Client: This site on a bacterial IS5/IS1182 family transposase is a stretch of oily, often aromatic side chains bordered by charges. How does a 64-residue minibinder cover the one while accommodating the other?

The target is MKAFKRYRDYGFFDQDIRLTKLSKLGDPLEKLNQGVDFELFRKVLENGFEKVAKGKGGRRPFDYVMMFKILILQRYYNLSDDQIEYQIKDRMSFMRFLNLTISDDIPDSKTVWNFREQMVNLELVDLVFDLFFKRIRTFRTCCK

The starting binder is ERSFLKRLRRYRSEFREFVADIINDGGGDDDDDERYILFAFAFIFSFLVNLAKERLRKEEKKEQ

The two are predicted to dock like this:
Amino acid sequence: MKAFKRYRDYGFFDQDIRLTKLSKLGDPLEKLNQGVDFELFRKVLENGFEKVAKGKGGRRPFDYVMMFKILILQRYYNLSDDQIEYQIKDRMSFMRFLNLTISDDIPDSKTVWNFREQMVNLELVDLVFDLFFKRIRTFRTCCK
Amino acid sequence: ERSFLKRLRRYRSEFREFVADIINDGGGDDDDDERYILFAFAFIFSFLVNLAKERLRKEEKKEQ
């Protein structure tokens, strides 16, 4: 009799088990979420992008904080706009980082590109810098 | 020079001071959480600098 069981029969909970194993190995994206409170940027992103979104028809836009985190993934892993779409669909750690489920829509490369362009065109970069440094100053005072 | 470039230089100087403060306080090296947070902030700062450079590049093209 062989000494091990095969794991080919993955069930519904296998994703939770794999995510737990990733956390034990040290998921850098989980640590990034814990270190940086990305919800700090929500108001600035929403206010800036909603001024431009007035002319757009169709469904609700993607969550702006999620889109911001997608740009961060691109830099962290050096991924193009086309590559990031595929990588989000393929990687459980990305979906967890972005708070996505299997059934959630994933932005295509044009959507990612346009979001990055609008951040630059709307001059949101300065406002995001200001919020980032407010977080850093609070960290220095509170957390030693 | 441009107001944005001046602000970007201040951001870099302020971040450099933050890194120095963390390094000087972290003499024990048993605090992996502190190094981890420093990495996270350094990475976000680098990302923001890259976006700022894209804005400067676009402004140069407009002036041509």

Consultant: It lays two helices against the site. All structures and binding effects here are computed, with none taken from experiment. Each candidate is compared with the reference, the best design up to that point.

Client: Take F43V. The binder's F43 rests against the target's I72, R75 and Y76.

Consultant: The predicted effect is positive, making this the reference. V43 keeps target Y76 and picks up L32, while binder F39 gains the target's P28 and K31. The smaller side chain probably lets helix 2 settle closer at this end.

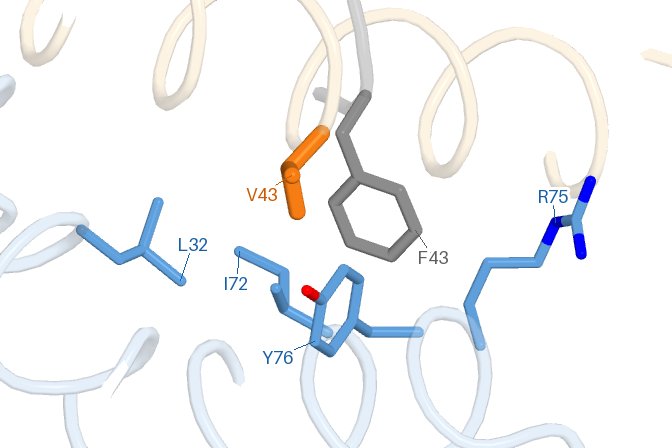
F43V beside target L32, I72, R75 and Y76, with the old side chain gray, the new one orange and target residues blue. In every panel, a dashed line is a polar contact in that particular model; the discussion ignores those that don't recur across predictions.

Client: What about E14F/F18I? Binder E14 touches target F133 and forms a salt bridge with R137, while F18 covers I136, F139 and R140.

Consultant: Together they have a negative predicted effect. F14 keeps target F133 but cannot pair with R137, and I18 no longer reaches F139. Either loss could contribute.

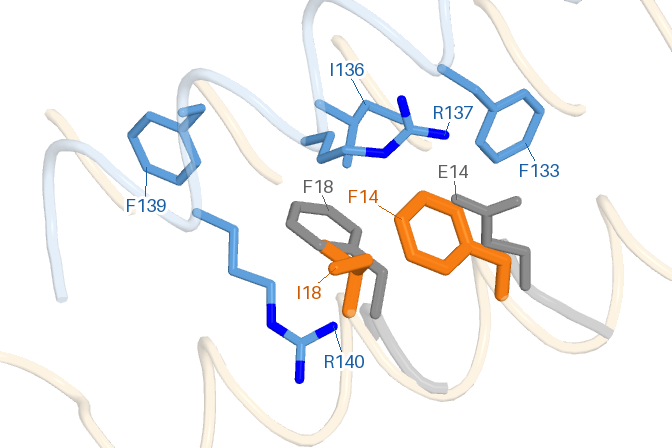
E14F/F18I with target F133, I136, R137, F139 and R140.

Client: And F18L/I37V/F47P/K61E? Besides F18 again, binder I37 touches target G35 and F139, F47 lies against F68, L71, I72 and R75, and K61 has no lasting partner.

Consultant: The predicted effect is strongly negative, and no reliable bound arrangement emerges. I suspect P47, since proline lacks the backbone NH needed in the middle of a helix, but it is not tested alone.

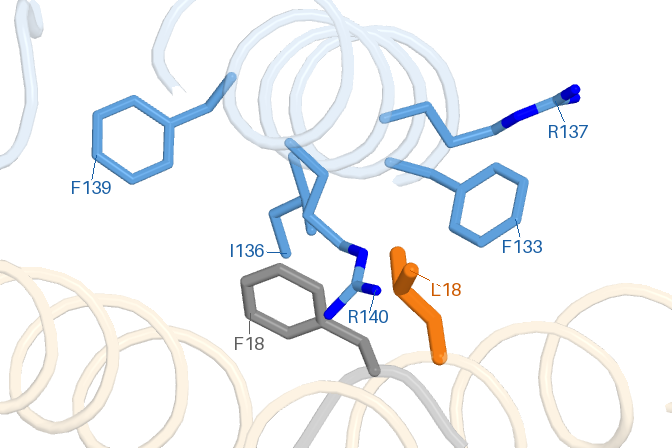
F18L near target F133, I136, R137, F139 and R140.

Client: How does L51F fare? Binder L51 sits among the target's R116, M119, V120 and V125.

Consultant: Its predicted effect is negative. F51 meets the same four residues, so the contacts explain little. A rigid ring may fit this space less comfortably than leucine.

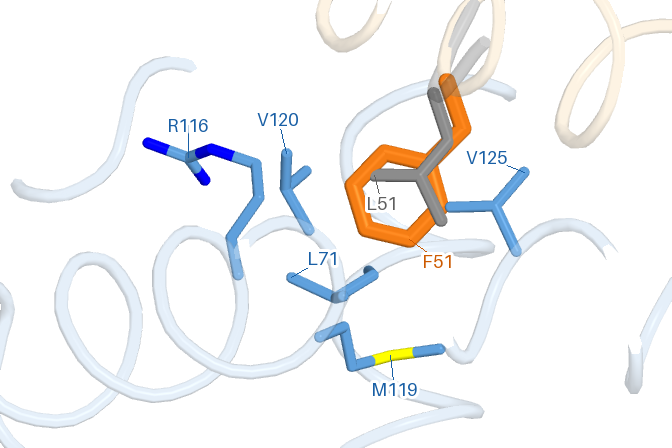
L51F among target L71, R116, M119, V120 and V125.

Client: Consider Y11W/E14R/E34A/E54K. Binder Y11 touches target F129 and F133 and hydrogen-bonds to D130. E14 pairs with R137, E34 grazes F139, and E54 sits near the like-charged E117.

Consultant: The predicted effect is neutral, so the reference stays. W11 keeps both target phenylalanines and touches D126, while A34 has no stable contact. R14 and K54 approach the target's positive R137 and R116, respectively. Gains and losses may cancel, but neither the old hydrogen bond nor the salt bridge looks indispensable.

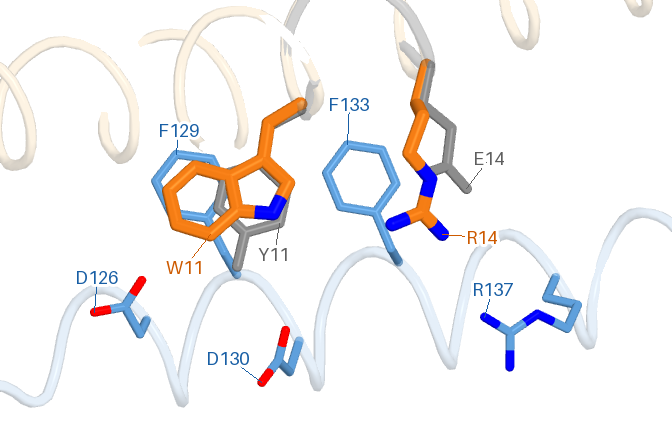
Y11W/E14R with target D126, F129, D130, F133 and R137.

Client: What of Y36I/E54I? Binder Y36 leans on target K31 and Q34, and E54 is still near E117.

Consultant: Here the predicted effect is positive, and both mutations enter the reference. I36 keeps the same partners, while I54 lies against target R116 and V120. Replacing charge repulsion with nonpolar contact is a plausible reason, though position 36 could share the credit.

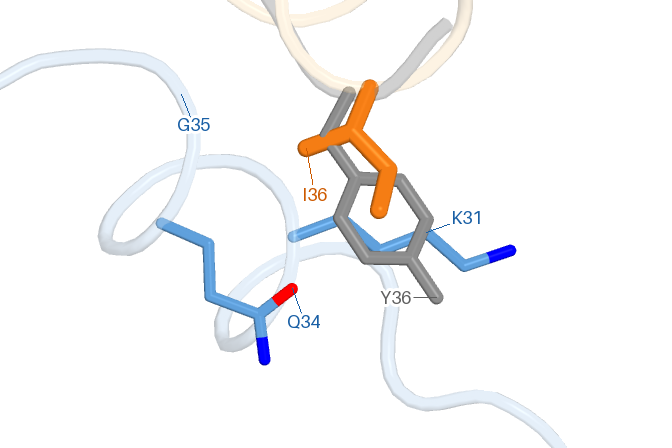
Y36I beside target K31, Q34 and G35.

Client: Then F4Y/Y11R/L51K/R55I? Binder F4 touches target V125 and D126, and Y11 meets F129, F133 and D130. L51 contacts R116, M119 and V125, while R55 touches V120 and pairs with D126.

Consultant: This candidate has a large negative predicted effect and no trustworthy placement on the target. It puts charges at two hydrophobic contacts and removes a salt bridge, any of which might be costly.

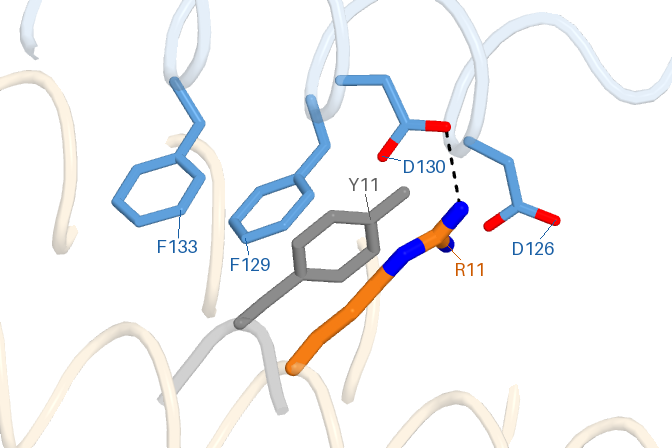
Y11R near target D126, F129, D130 and F133.

Client: How about F4D/F18L/S46E/F47A? Binder F4 meets target V125 and D126, and F18 meets I136, F139 and R140. S46 brushes R75, and F47 covers F68, L71, I72 and R75.

Consultant: The predicted effect comes out positive, and all four carry forward. D4 and E46 have no persistent partners, L18 shifts to target F133, I136 and R137, and A47 keeps I72 and R75. Binder L48 now reaches target F68, and A40 reaches V36. Less bulk may let helix 2 seat better, though no single mutation can be credited. The earlier candidate containing F18L probably suffered from its other changes.

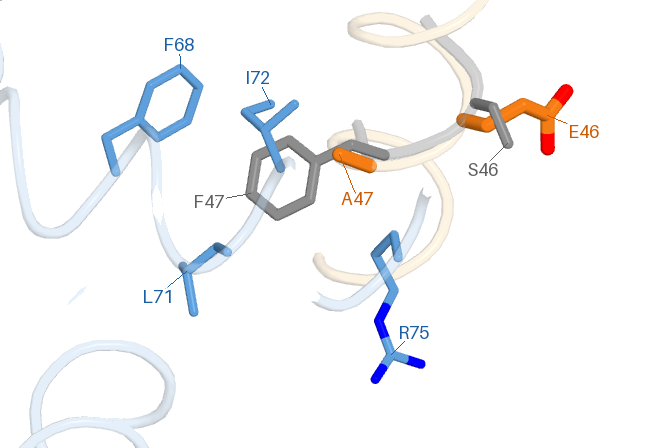
F47A/S46E facing target F68, L71, I72 and R75.

Client: What does I37T do? Binder I37 contacts target G35 and F139.

Consultant: Essentially nothing: the predicted effect is neutral. T37 keeps target F139 and loses G35, suggesting that this position can accept a smaller, more polar residue.

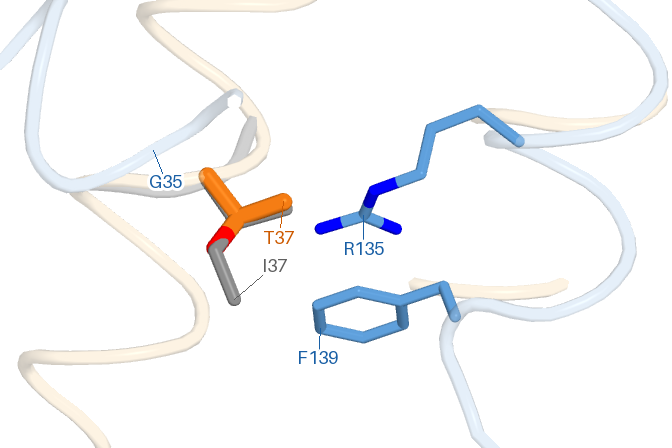
I37T near target G35, R135 and F139.

Client: And I37P/N50E, starting from that same isoleucine and from binder N50, which touches target R75?

Consultant: The predicted effect is neutral, leaving the reference in place. P37 keeps target F139, and E50 touches R75 without forming a salt bridge. Proline may be tolerated because it sits early in helix 2, where it disturbs less backbone bonding.

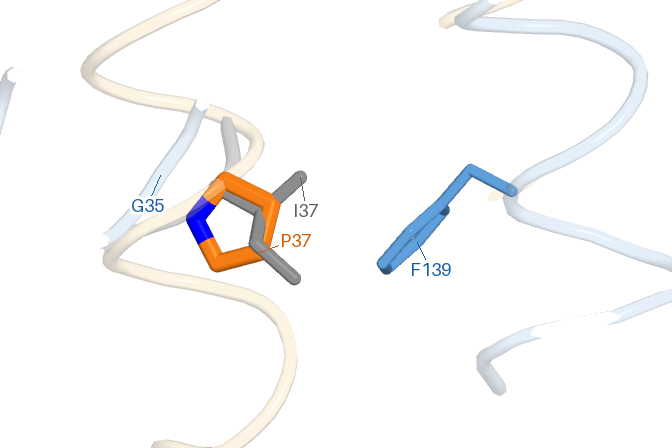
I37P beside target G35 and F139.

Client: Take Y11H/L51M. Binder Y11 now hydrogen-bonds to target D126 while touching F129 and F133, and L51 touches R116 and V125.

Consultant: For this pair the predicted effect is negative. H11 keeps the target's rings but loses the hydrogen bond. M51 reaches F68, L71 and M119, keeping V125 but leaving R116, so extra partners do not guarantee a gain. The smaller ring or the more flexible methionine could be responsible.

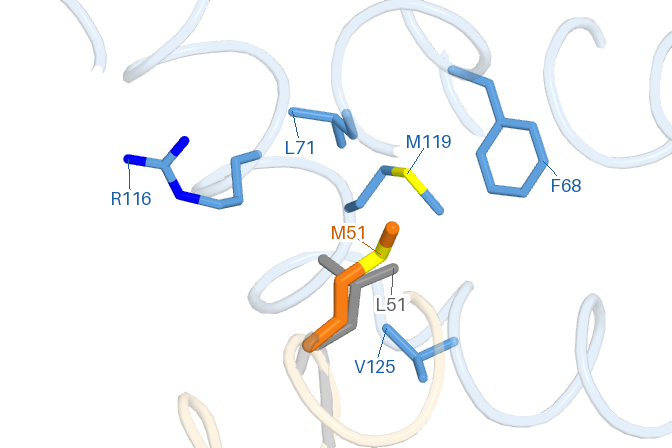
L51M among target F68, L71, R116, M119 and V125.

Client: What about E63A? Binder E63 has no regular contact with the target.

Consultant: The predicted effect is negligible, and the mutation is not kept. A63 also lacks a partner, as one might expect at the far end of the helix.

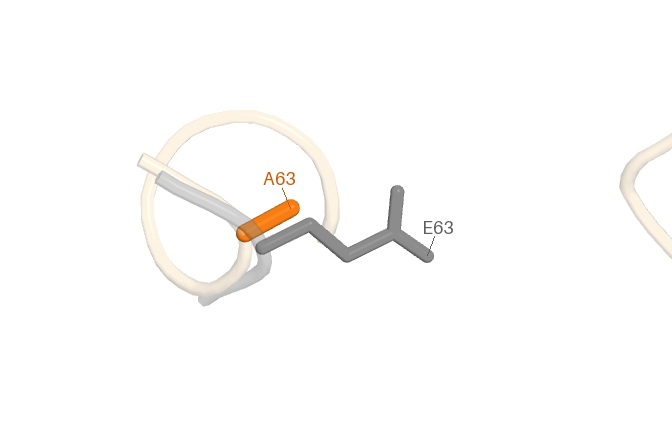
E63A, with no target residue close enough to draw.

Client: How is R55W? Binder R55 lies along target V120 and V125 and forms a salt bridge with D126.

Consultant: Tryptophan has a negative predicted effect. It keeps only target V120. Arginine probably suits this border because its carbon chain covers the valines while its charged tip meets the aspartate.

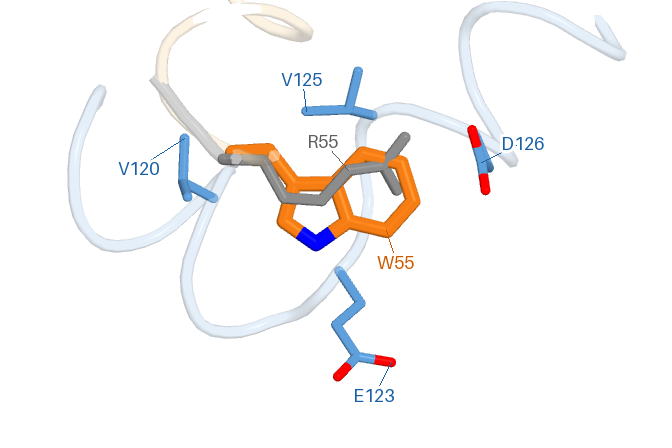
R55W with target V120, E123, V125 and D126.

Client: And R55V, replacing the same arginine with those same partners?

Consultant: The predicted effect is negative here too. V55 likewise retains only target V120. Since large and small replacements both lose V125 and D126, the likely issue is arginine's reach and charge.

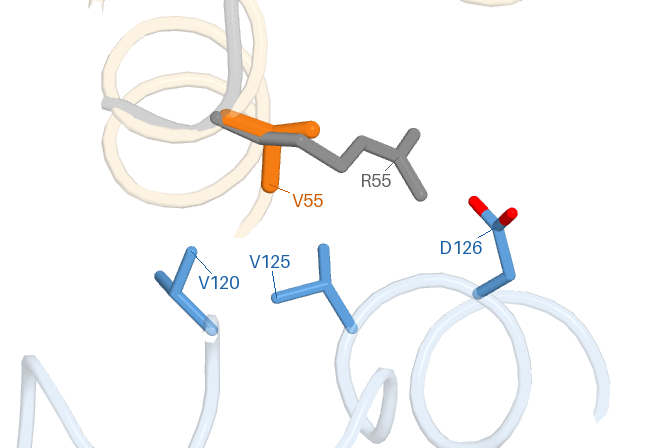
R55V with target V120, V125 and D126.

Client: Consider I37M/F39Y/I54V/K58D. Binder I37 touches target G35 and F139, F39 covers P28, K31, L32 and Y76, and I54 meets R116. K58 pairs with E117 and hydrogen-bonds to N121.

Consultant: Overall the predicted effect is neutral, so none is adopted. M37 keeps its partners, V54 moves to target V120, and Y39 hydrogen-bonds to Y76 and the backbone of P28. D58 loses both polar links and faces the like-charged E117. The new bonds may offset that loss.

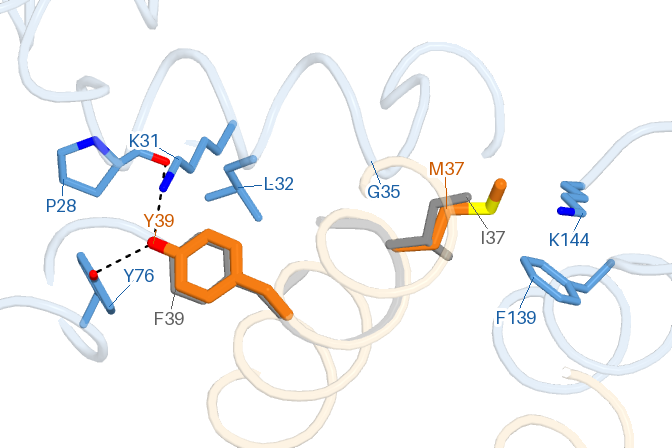
F39Y/I37M near target P28, K31, L32, G35, Y76, F139 and K144.

Client: What happens with I36A/L48D? Binder I36 touches target K31 and Q34, and L48 sits among F68, V128, F129 and F132.

Consultant: The predicted effect is sharply negative, with no dependable binding arrangement. The likelier cause is D48, which would bury a charge among oily side chains, although trimming I36 may add to it.

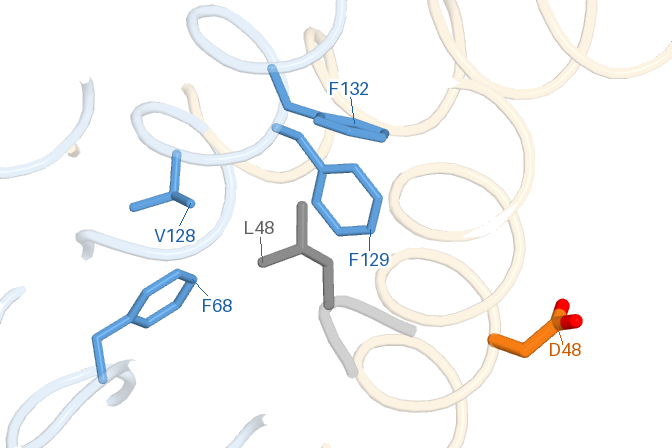
L48D laid onto the reference's pose, with target F68, V128, F129 and F132.

Client: And Y11F/I44L? Binder Y11 contacts target D126, F129 and F133, while I44 rests on V36, F38 and F132.

Consultant: Their predicted effect is negative, and large. F11 keeps the target's rings but cannot hydrogen-bond to D126. L44 leaves target F38 and adds the target's F41, F68 and I72. Tryptophan at 11 also lacks a hydrogen bond in a neutral candidate, so altered fit at 44 is a suspect, but the contacts do not explain so big a drop.

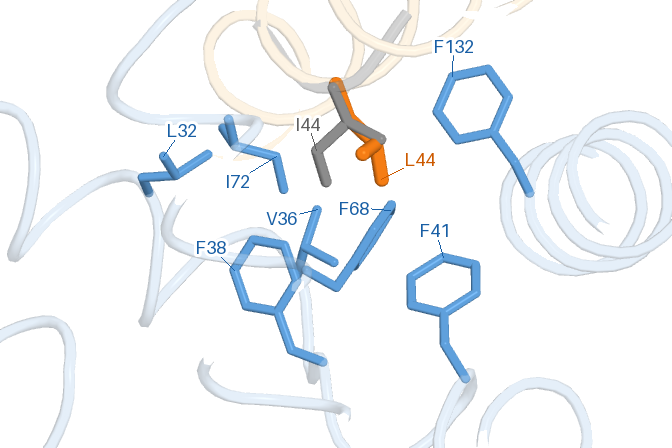
I44L among target L32, V36, F38, F41, F68, I72 and F132.

Client: What of V49P? Binder V49 only skims target F129.

Consultant: A strongly negative effect is predicted, and the binder has no credible position on the target. With so little contact to lose, the probable cause is proline distorting helix 2 right beside L48.

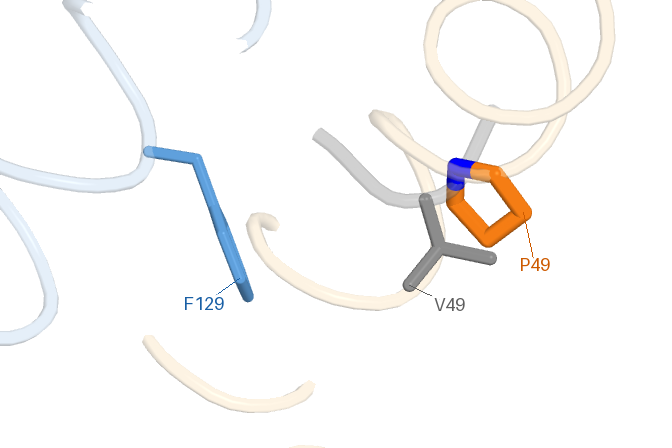
V49P near target F129.

Client: How about R7N/I36E/A40I/V43E? Binder R7 pairs with target D126, and I36 touches K31 and Q34. A40 lies against L32, G35 and V36, and V43 against L32 and Y76.

Consultant: The predicted effect is negative. E36 and E43 form salt bridges with target K31 and R75, but N7 hardly reaches D126. I40 loses target G35 and V36, and binder F39 loses P28, K31 and L32. Added bulk and charge may displace this part of helix 2, at a cost the new pairs do not repay.

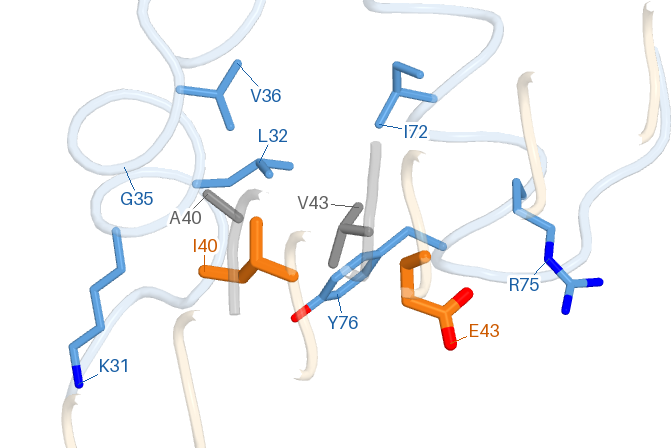
A40I/V43E with target K31, L32, G35, V36, I72, R75 and Y76.

Client: Which design is best overall?

Consultant: The one carrying F4D/F18L/Y36I/F43V/S46E/F47A/E54I. Its predicted binding is far better than the start's, and its modelled interface is confident.

Its sequence is ERSDLKRLRRYRSEFRELVADIINDGGGDDDDDERIILFAFAVIFEALVNLAKIRLRKEEKKEQ

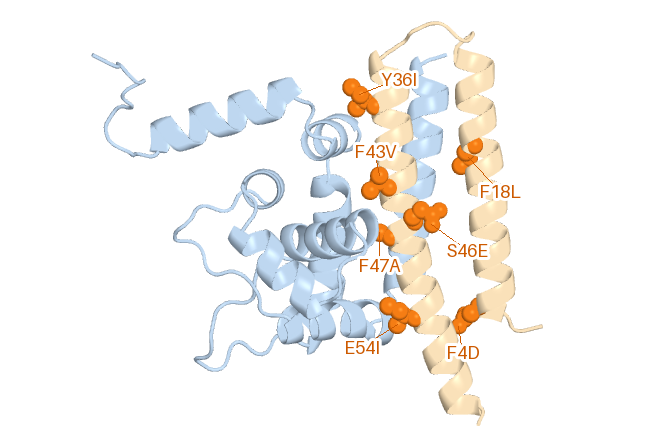
The final complex, with the target pale blue, the binder pale orange and side chains that differ from the start as orange spheres.

Client: So what does this target want from a binder?

Consultant: The predictions favor a hydrophobic core built on helix 2, with binder F41, I44, F45 and L48 covering the patch around target F132. From helix 1, an aromatic at 11, preferably tyrosine or possibly tryptophan, joins F15 and L18 over target F129, F133 and I136. Some of these, including binder F15, F41 and F45, are never varied, so their importance is inferred from contacts.

Facing target L32, I72, R75 and Y76, smaller nonpolar residues are favored: valine at 43 and, on less direct evidence, alanine at 40 and 47. Leucine suits 51, and isoleucine appears to suit 36 and 54. At the border, the predictions favor arginine at 55, which shares target D126 with binder R7. Positions 37 and 63 are forgiving.

They argue against proline in the middle of helix 2, charges at core positions such as 48, a bulky ring at 51, and assuming that more contacts mean a better fit.